How does a small protein grip a surface that offers so little to hold? This site on an antibiotic biosynthesis monooxygenase from Xanthomonadales is rich in alanine, with some larger nonpolar side chains and a few charged ones spread over helices, strands and loops. A binder has to cover that shallow relief closely without burying polar groups that find no partner.

The target sequence is: MSAGDAGIGLVVLYRWRLRPGAEDAFVQAWREITETLLRHGSFGSRLHRGDDGLWYGYAQWPDAATRAAATAAGAVDPALFARMSACIEASFPEIALAPVADLLRLPHNPTPG

The starting design, a minibinder of 79 residues, is: QIVFFGFVQNQISQLEQLGPEYAKEFIKLLEKNGLKEKMFKPKKPNGEYSEDPAKMVEFLNKIFVKFMRKVVKDLKKKQ

All structures and binding effects here are model predictions, and experiments might show something different. Each mutant is made from the running best, which begins as the starting design, and every edit is to the binder.

Val65, in the binder's third helix, only grazes the target's Thr71, Ala72 and Gly74. Could you say whether Val65Thr is a favourable change for binding?

It is predicted to be neutral, and the edit is not kept. Threonine brushes the same three residues. It has nearly the shape of valine, and so light a contact probably makes little of the added hydroxyl.

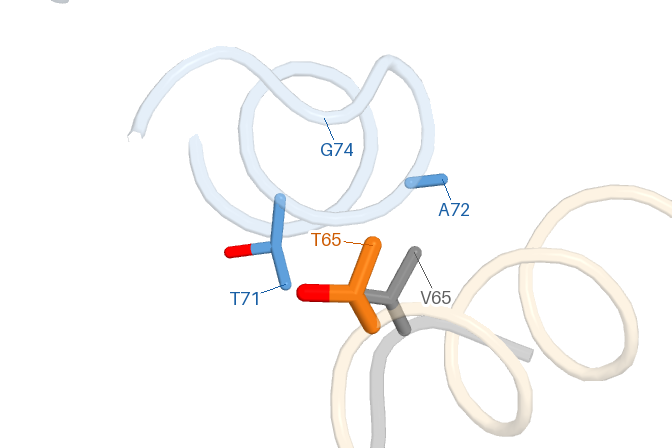
Val65Thr beside the target's Thr71, Ala72 and Gly74, with the old side chain in gray, the new one in orange and target residues in blue. Each close-up shows one of several predicted models, with close polar atoms joined by dashes; some don't hold up in repeat predictions, and the text doesn't count them.

Asn61, also in the third helix, rests against the target's Phe81. Relative to the running best, would Asn61Tyr be expected to raise or lower binding?

Raise it, most likely, and by a large margin, so this mutant becomes the running best. Tyrosine keeps Phe81 and also reaches the target's Val76 and Pro78. Its broad ring probably suits this nonpolar cluster much better than a short polar amide does. Elsewhere, the binder's Gln17 gains contact with the target's Ala96, and its Val57 with the target's Ala82.

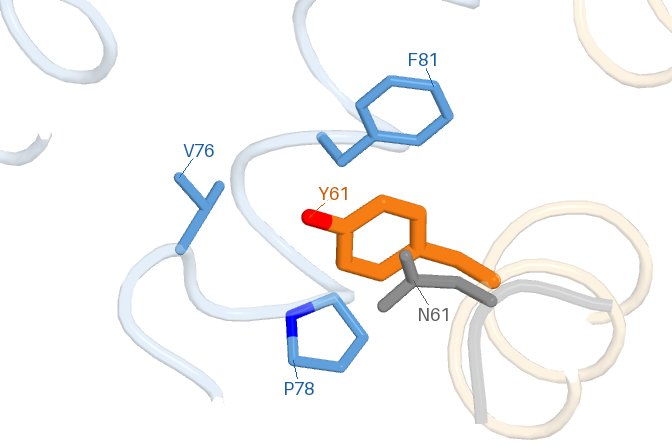
Asn61Tyr with the target's Val76, Pro78 and Phe81.

In the binder's first helix, Ile2 skims the target's Glu89 and Leu18 lies against its Ala64. With Ile2Phe and Leu18Met together, does the binder become less sticky?

Yes, it is predicted to be less sticky, and both edits are dropped. Phe2 finds no lasting contact, while Met18 meets the target's Ala68 instead of Ala64. Flexible methionine may seat this end of the helix less well than leucine, but either edit could be responsible.

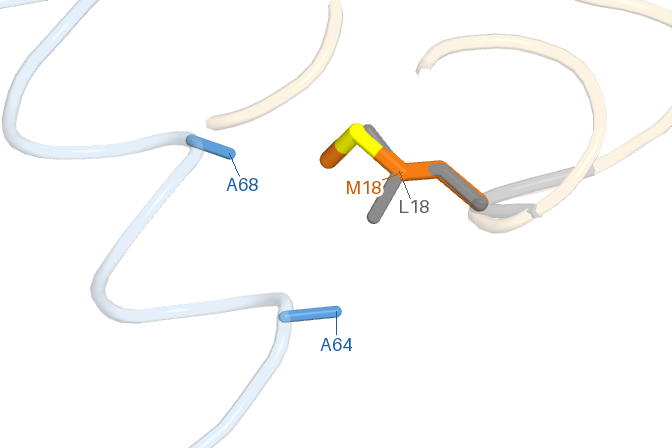
Leu18Met with the target's Ala64 and Ala68.

Phe7, in the first helix, leans on the target's Phe81, while the binder's loop residue Asn46 has no regular partner on the target. Is Phe7Ile with Asn46Asp affinity-enhancing, affinity-reducing or affinity-neutral?

Affinity-enhancing, as modelled, and both edits join Tyr61 in the running best. Ile7 still meets Phe81, and Asp46 stays out of the interface, so the contacts do not explain the gain. A smaller side chain may fit better against Phe81, or the new negative charge may help indirectly. Neither edit is tested alone.

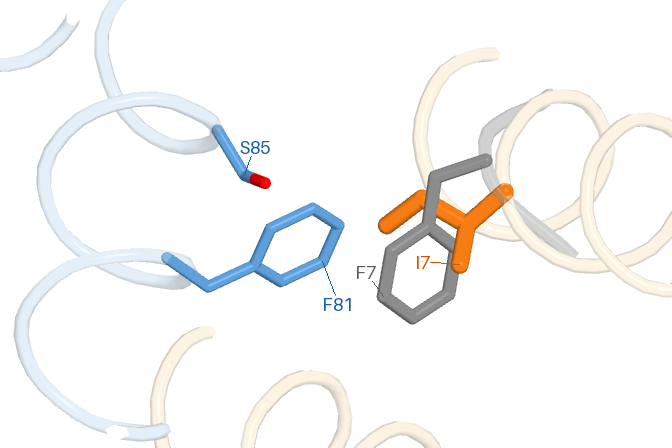
Phe7Ile with the target's Phe81 and Ser85.

The binder's Ile2 now sits against the target's Ala90, and Ser13, further along the first helix, just reaches the target's Glu94. Would you call Ile2Ser with Ser13Lys a favourable change?

It is predicted to be neither favourable nor harmful, and the running best stands. Ser2 lets go of the target, while Lys13 lies against Glu94 without forming a salt bridge. Both changes may be minor, or a loss and a gain may cancel.

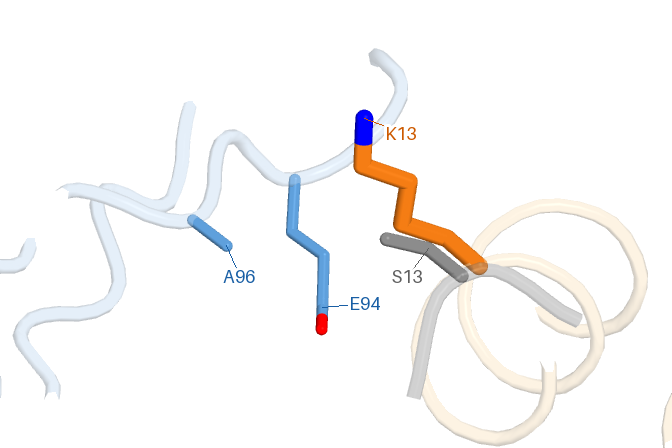
Ser13Lys with the target's Glu94 and Ala96.

Gln14, in the binder's first helix, lies along the target's Arg67. Would Gln14Met be expected to raise or lower binding?

Neither; it would likely leave binding about the same, and it is not adopted. Methionine keeps Arg67 and adds the target's Ala68. Glutamine and methionine are of similar length and can both rest on the hydrocarbon part of an arginine, which may be why they are interchangeable.

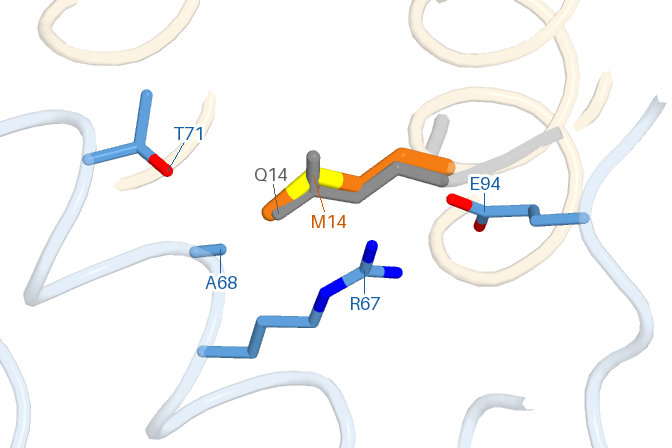
Gln14Met with the target's Arg67, Ala68, Thr71 and Glu94.

The binder's Gln14 adjoins the target's Arg67, whereas its Gly47 sits in a loop that makes no consistent contact at that point. Does combining Gln14Met with Gly47Glu make the binder less sticky?

No, it is about equally sticky in the prediction, and neither edit is kept. This time Met14 contacts only Arg67, so its reach to Ala68 seems unreliable. Glu47 picks up no partner.

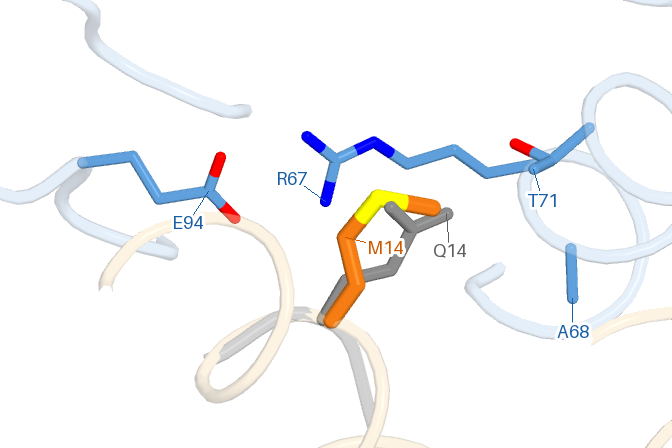
Gln14Met near the target's Arg67, Ala68, Thr71 and Glu94.

Val8 belongs to the binder's first helix but has no stable contact with the target. How would you categorise the effect of Val8Leu on affinity?

It is computed to be affinity-neutral, so valine stays. Leucine does not engage the target either, and its extra carbon presumably has nothing there to cover.

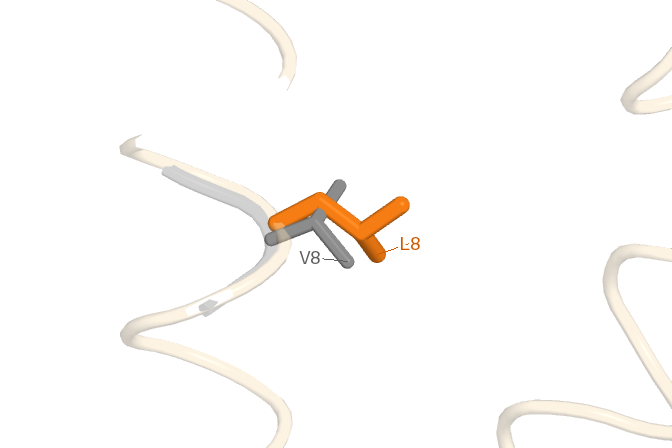
Val8Leu, with no target residue close enough to draw.

The binder's loop residue Lys41 has no lasting hold on the target, while its Gln14 meets the target's Arg67. Could you say whether Gln14Met with Lys41Glu is favourable for binding?

The prediction is neutral, and the pair is set aside. Met14 takes glutamine's place against Arg67, and Glu41 remains unengaged. The charge reversal probably lies too far from the target to count.

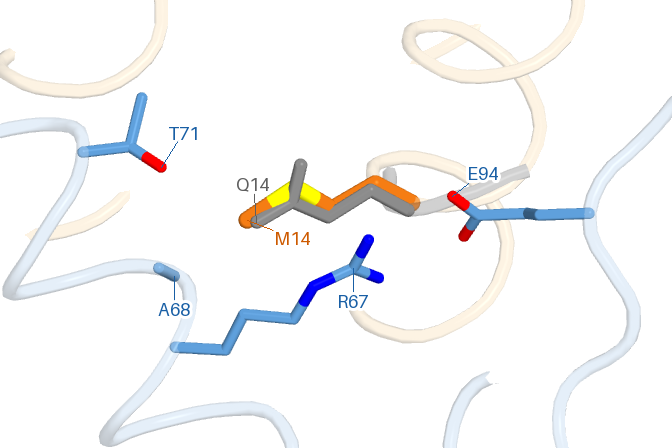
Gln14Met alongside the target's Arg67, Ala68, Thr71 and Glu94.

Gly47 lies in the binder's loop, clear of the interface. Would Gly47Glu on its own be expected to raise or lower binding?

It would likely do neither, and glycine is retained. Glutamate forms no persistent contact. The loop appears to accept both a side chain and a charge here.

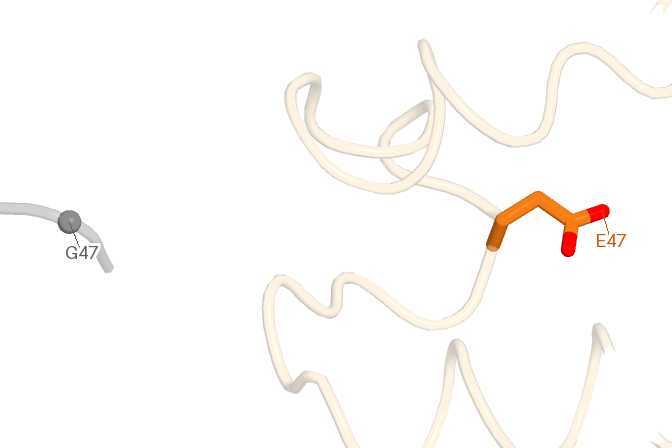
Gly47Glu, with the old binder laid onto the new pose and no target residue near enough to draw.

Neither Gly47 in the loop nor Ile63 in the third helix regularly touches the target. With Gly47Glu and Ile63Glu, does the binder become less sticky?

No, it is modelled as about equally sticky, and the running best is unchanged. Both glutamates stay out of the interface. Trading a nonpolar side chain for an acid can be costly at a buried position, so the result suggests that position 63 is fairly exposed.

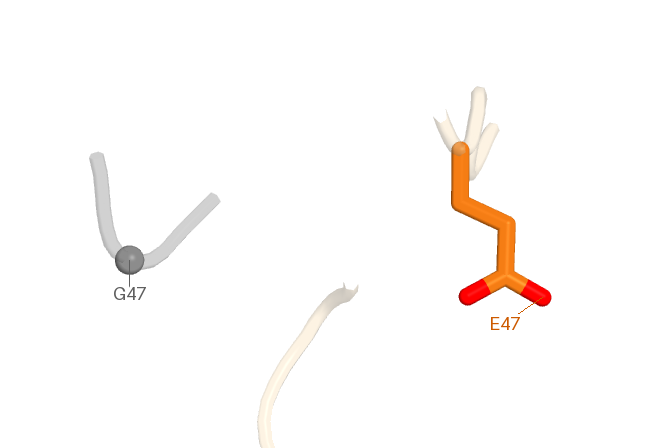
Gly47Glu, with no target residue in range and the old binder overlaid on the new pose.

Asn10, in the binder's first helix, rests on the target's Glu94 and hydrogen-bonds to its backbone. Phe64, in the third helix, lies on the target's Thr71. Is Asn10Pro with Phe64Tyr affinity-enhancing, affinity-reducing or affinity-neutral?

Affinity-reducing, by prediction, so both are discarded. Pro10 touches the target's Ser91 instead, and the hydrogen bond is gone. The binder's Val3 also loses the target's Ile88 and Glu89, and its Leu18 loses the target's Ala64. Tyr64 keeps Thr71. Proline cannot donate a hydrogen bond and tends to bend helices, making it the likelier cause, though the edits are not separated.

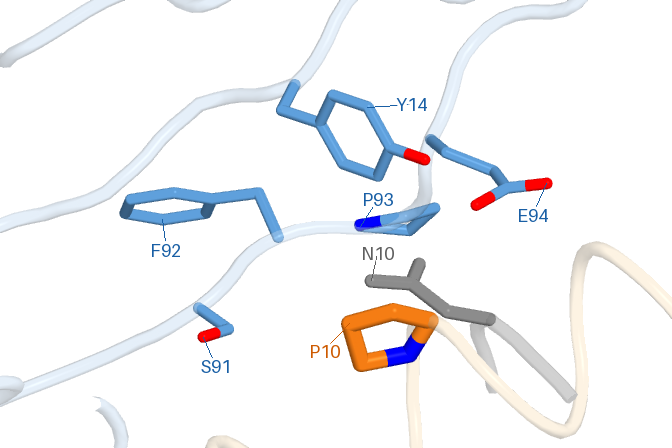
Asn10Pro with the target's Tyr14, Ser91, Phe92, Pro93 and Glu94.

The binder's Gln14 sits against the target's positively charged Arg67, and its Gly47 has no target partner. Would you call Gln14Glu with Gly47Asp a favourable change?

It comes out neutral in the prediction and is not carried forward. Glu14 stays against Arg67 and forms a salt bridge with it, while Asp47 remains free. The cost of stripping water from the two charges may offset their attraction.

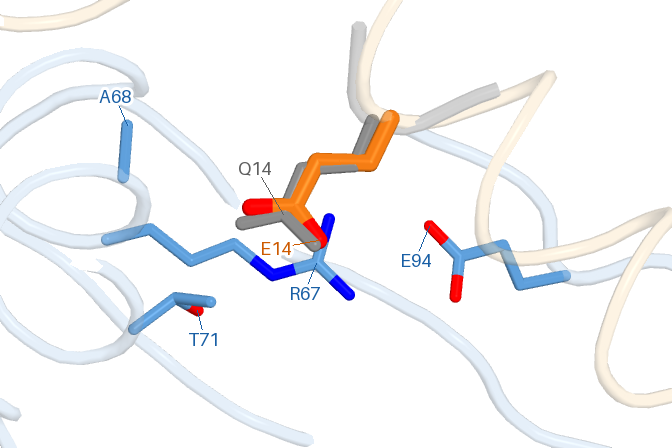
Gln14Glu with the target's Arg67, Ala68, Thr71 and Glu94.

In the binder's third helix, Lys62 contacts the target's Pro78, and Met68 spans its Ala68, Thr71 and Ala72. Would Lys62Arg with Met68Phe be expected to raise or lower binding?

Lower it, most likely, and by a large margin; neither edit is kept. Both new side chains retain the old partners, but the binder's Leu18 loses the target's Ala64 and Ala68. A rigid ring at position 68 may prop the binder away from this shallow surface, although a contribution from Arg62 cannot be excluded.

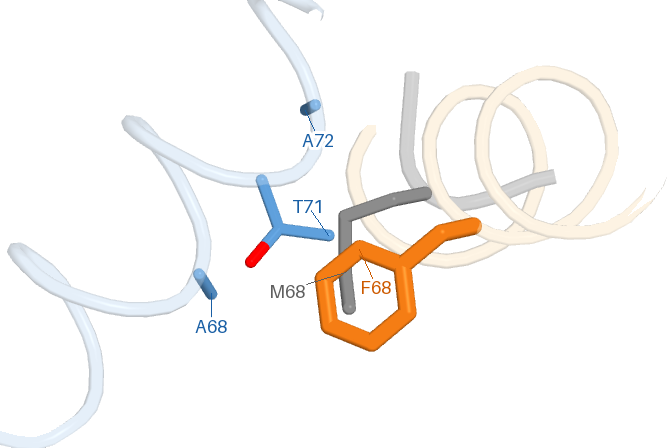
Met68Phe with the target's Ala68, Thr71 and Ala72.

Lys41, in the binder's loop, makes no sustained contact with the target. With Lys41Glu alone, does the binder become less sticky?

No, its predicted stickiness is about the same, and lysine stays. Glutamate is just as detached, which suggests that the sign of this charge matters little to the target.

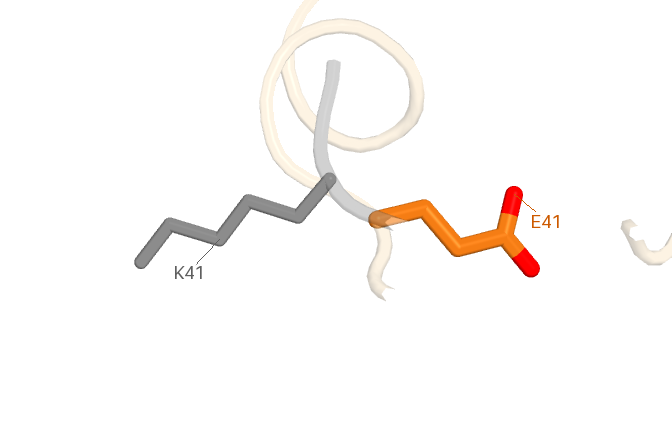
Lys41Glu, with no target residue close enough to show.

Val57, in the binder's third helix, touches the target's Phe81 and Ala82, while Met68 covers the target's Ala68, Thr71 and Ala72. How would you categorise the effect of Val57Trp with Met68Val on affinity?

It is predicted to be affinity-reducing, and the pair is dropped. Trp57 keeps both partners and adds the target's Ser85, Val68 retains all of methionine's partners, and the binder's Gln9 and Asn10 gain the target's Pro93. These added contacts do not account for a decline. Tryptophan may crowd the site, or short, branched valine may fill methionine's space poorly.

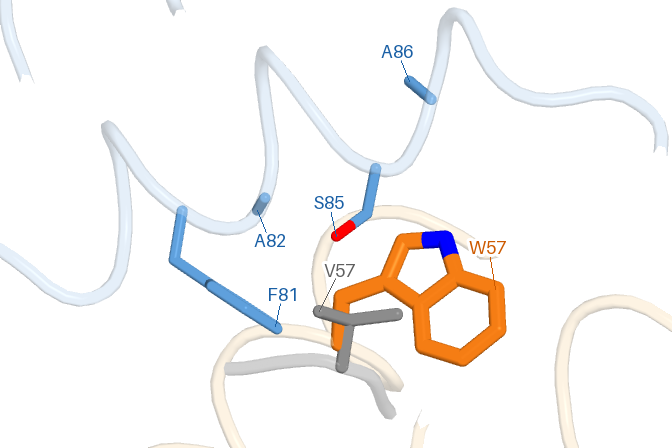
Val57Trp with the target's Phe81, Ala82, Ser85 and Ala86.

The binder's Gln14 rests its uncharged side chain on the target's Arg67. Could you say whether Gln14Glu by itself is favourable for binding?

It is neither favourable nor harmful, as computed, so glutamine remains. The salt bridge to Arg67 forms again. Since glutamine, methionine and glutamate all fare alike, this position seems largely indifferent to polarity among side chains of this length.

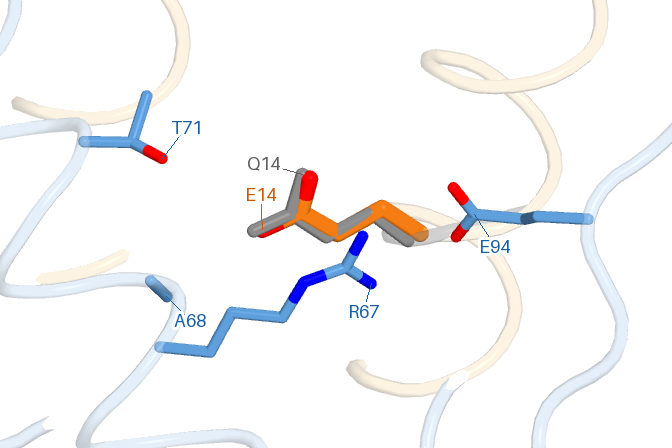
Gln14Glu beside the target's Arg67, Ala68, Thr71 and Glu94.

Glu58, in the binder's third helix, lies against the target's Pro78 and Ala79. Would Glu58Met be expected to raise or lower binding?

Neither; binding would likely stay about the same, and the edit is not taken up. Methionine meets the same two residues. The hydrocarbon stem that both side chains share probably supplies the contact, leaving the tip less important.

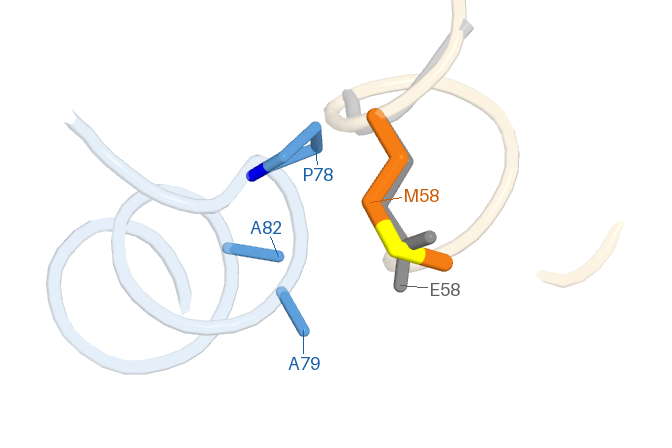
Glu58Met with the target's Pro78, Ala79 and Ala82.

The best design overall carries Phe7Ile, Asn46Asp and Asn61Tyr. It is predicted to bind far better than the starting design, with a confidently modelled interface.

Its sequence is: QIVFFGIVQNQISQLEQLGPEYAKEFIKLLEKNGLKEKMFKPKKPDGEYSEDPAKMVEFLYKIFVKFMRKVVKDLKKKQ

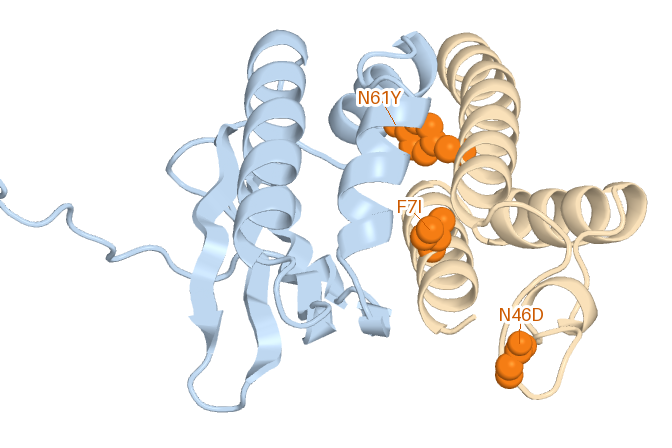
The whole final complex, with the target in pale blue, the binder in pale orange and the side chains that differ from the start as orange spheres.

So what does this target want from a binder? The predictions favour well-fitted nonpolar contact from two helices. The clearest preference is for tyrosine over asparagine at binder position 61, where the ring covers the target's Val76, Pro78 and Phe81. The binder's Val57 and Ile7 also meet Phe81, though the benefit of Ile7 cannot be separated from that of Asp46.

Along the target's alanine-rich helix, the favoured design lays Leu18, Phe64, Met68 and Val72 over Ala64, Ala68, Thr71 and Ala72, while its Arg69 hydrogen-bonds to the backbone of Ala72. On the other side, the binder's Val3 rests on the target's Ile88 and Glu89, and its Asn10 supplies a hydrogen bond to the backbone of the target's Glu94.

The predictions argue for keeping flexible methionine at binder position 68 and leucine at 18, and for avoiding proline at 10, although each of these cautions comes from paired edits. Extra bulk at 2 or 57 likewise appears only in mutants predicted to bind less well. Binder positions 14, 58 and 65 accept the similarly sized replacements tried, and a salt bridge to the target's Arg67 brings no predicted gain. The edits at 8, 41, 47 and 63, away from the interface, leave modelled binding about where it was.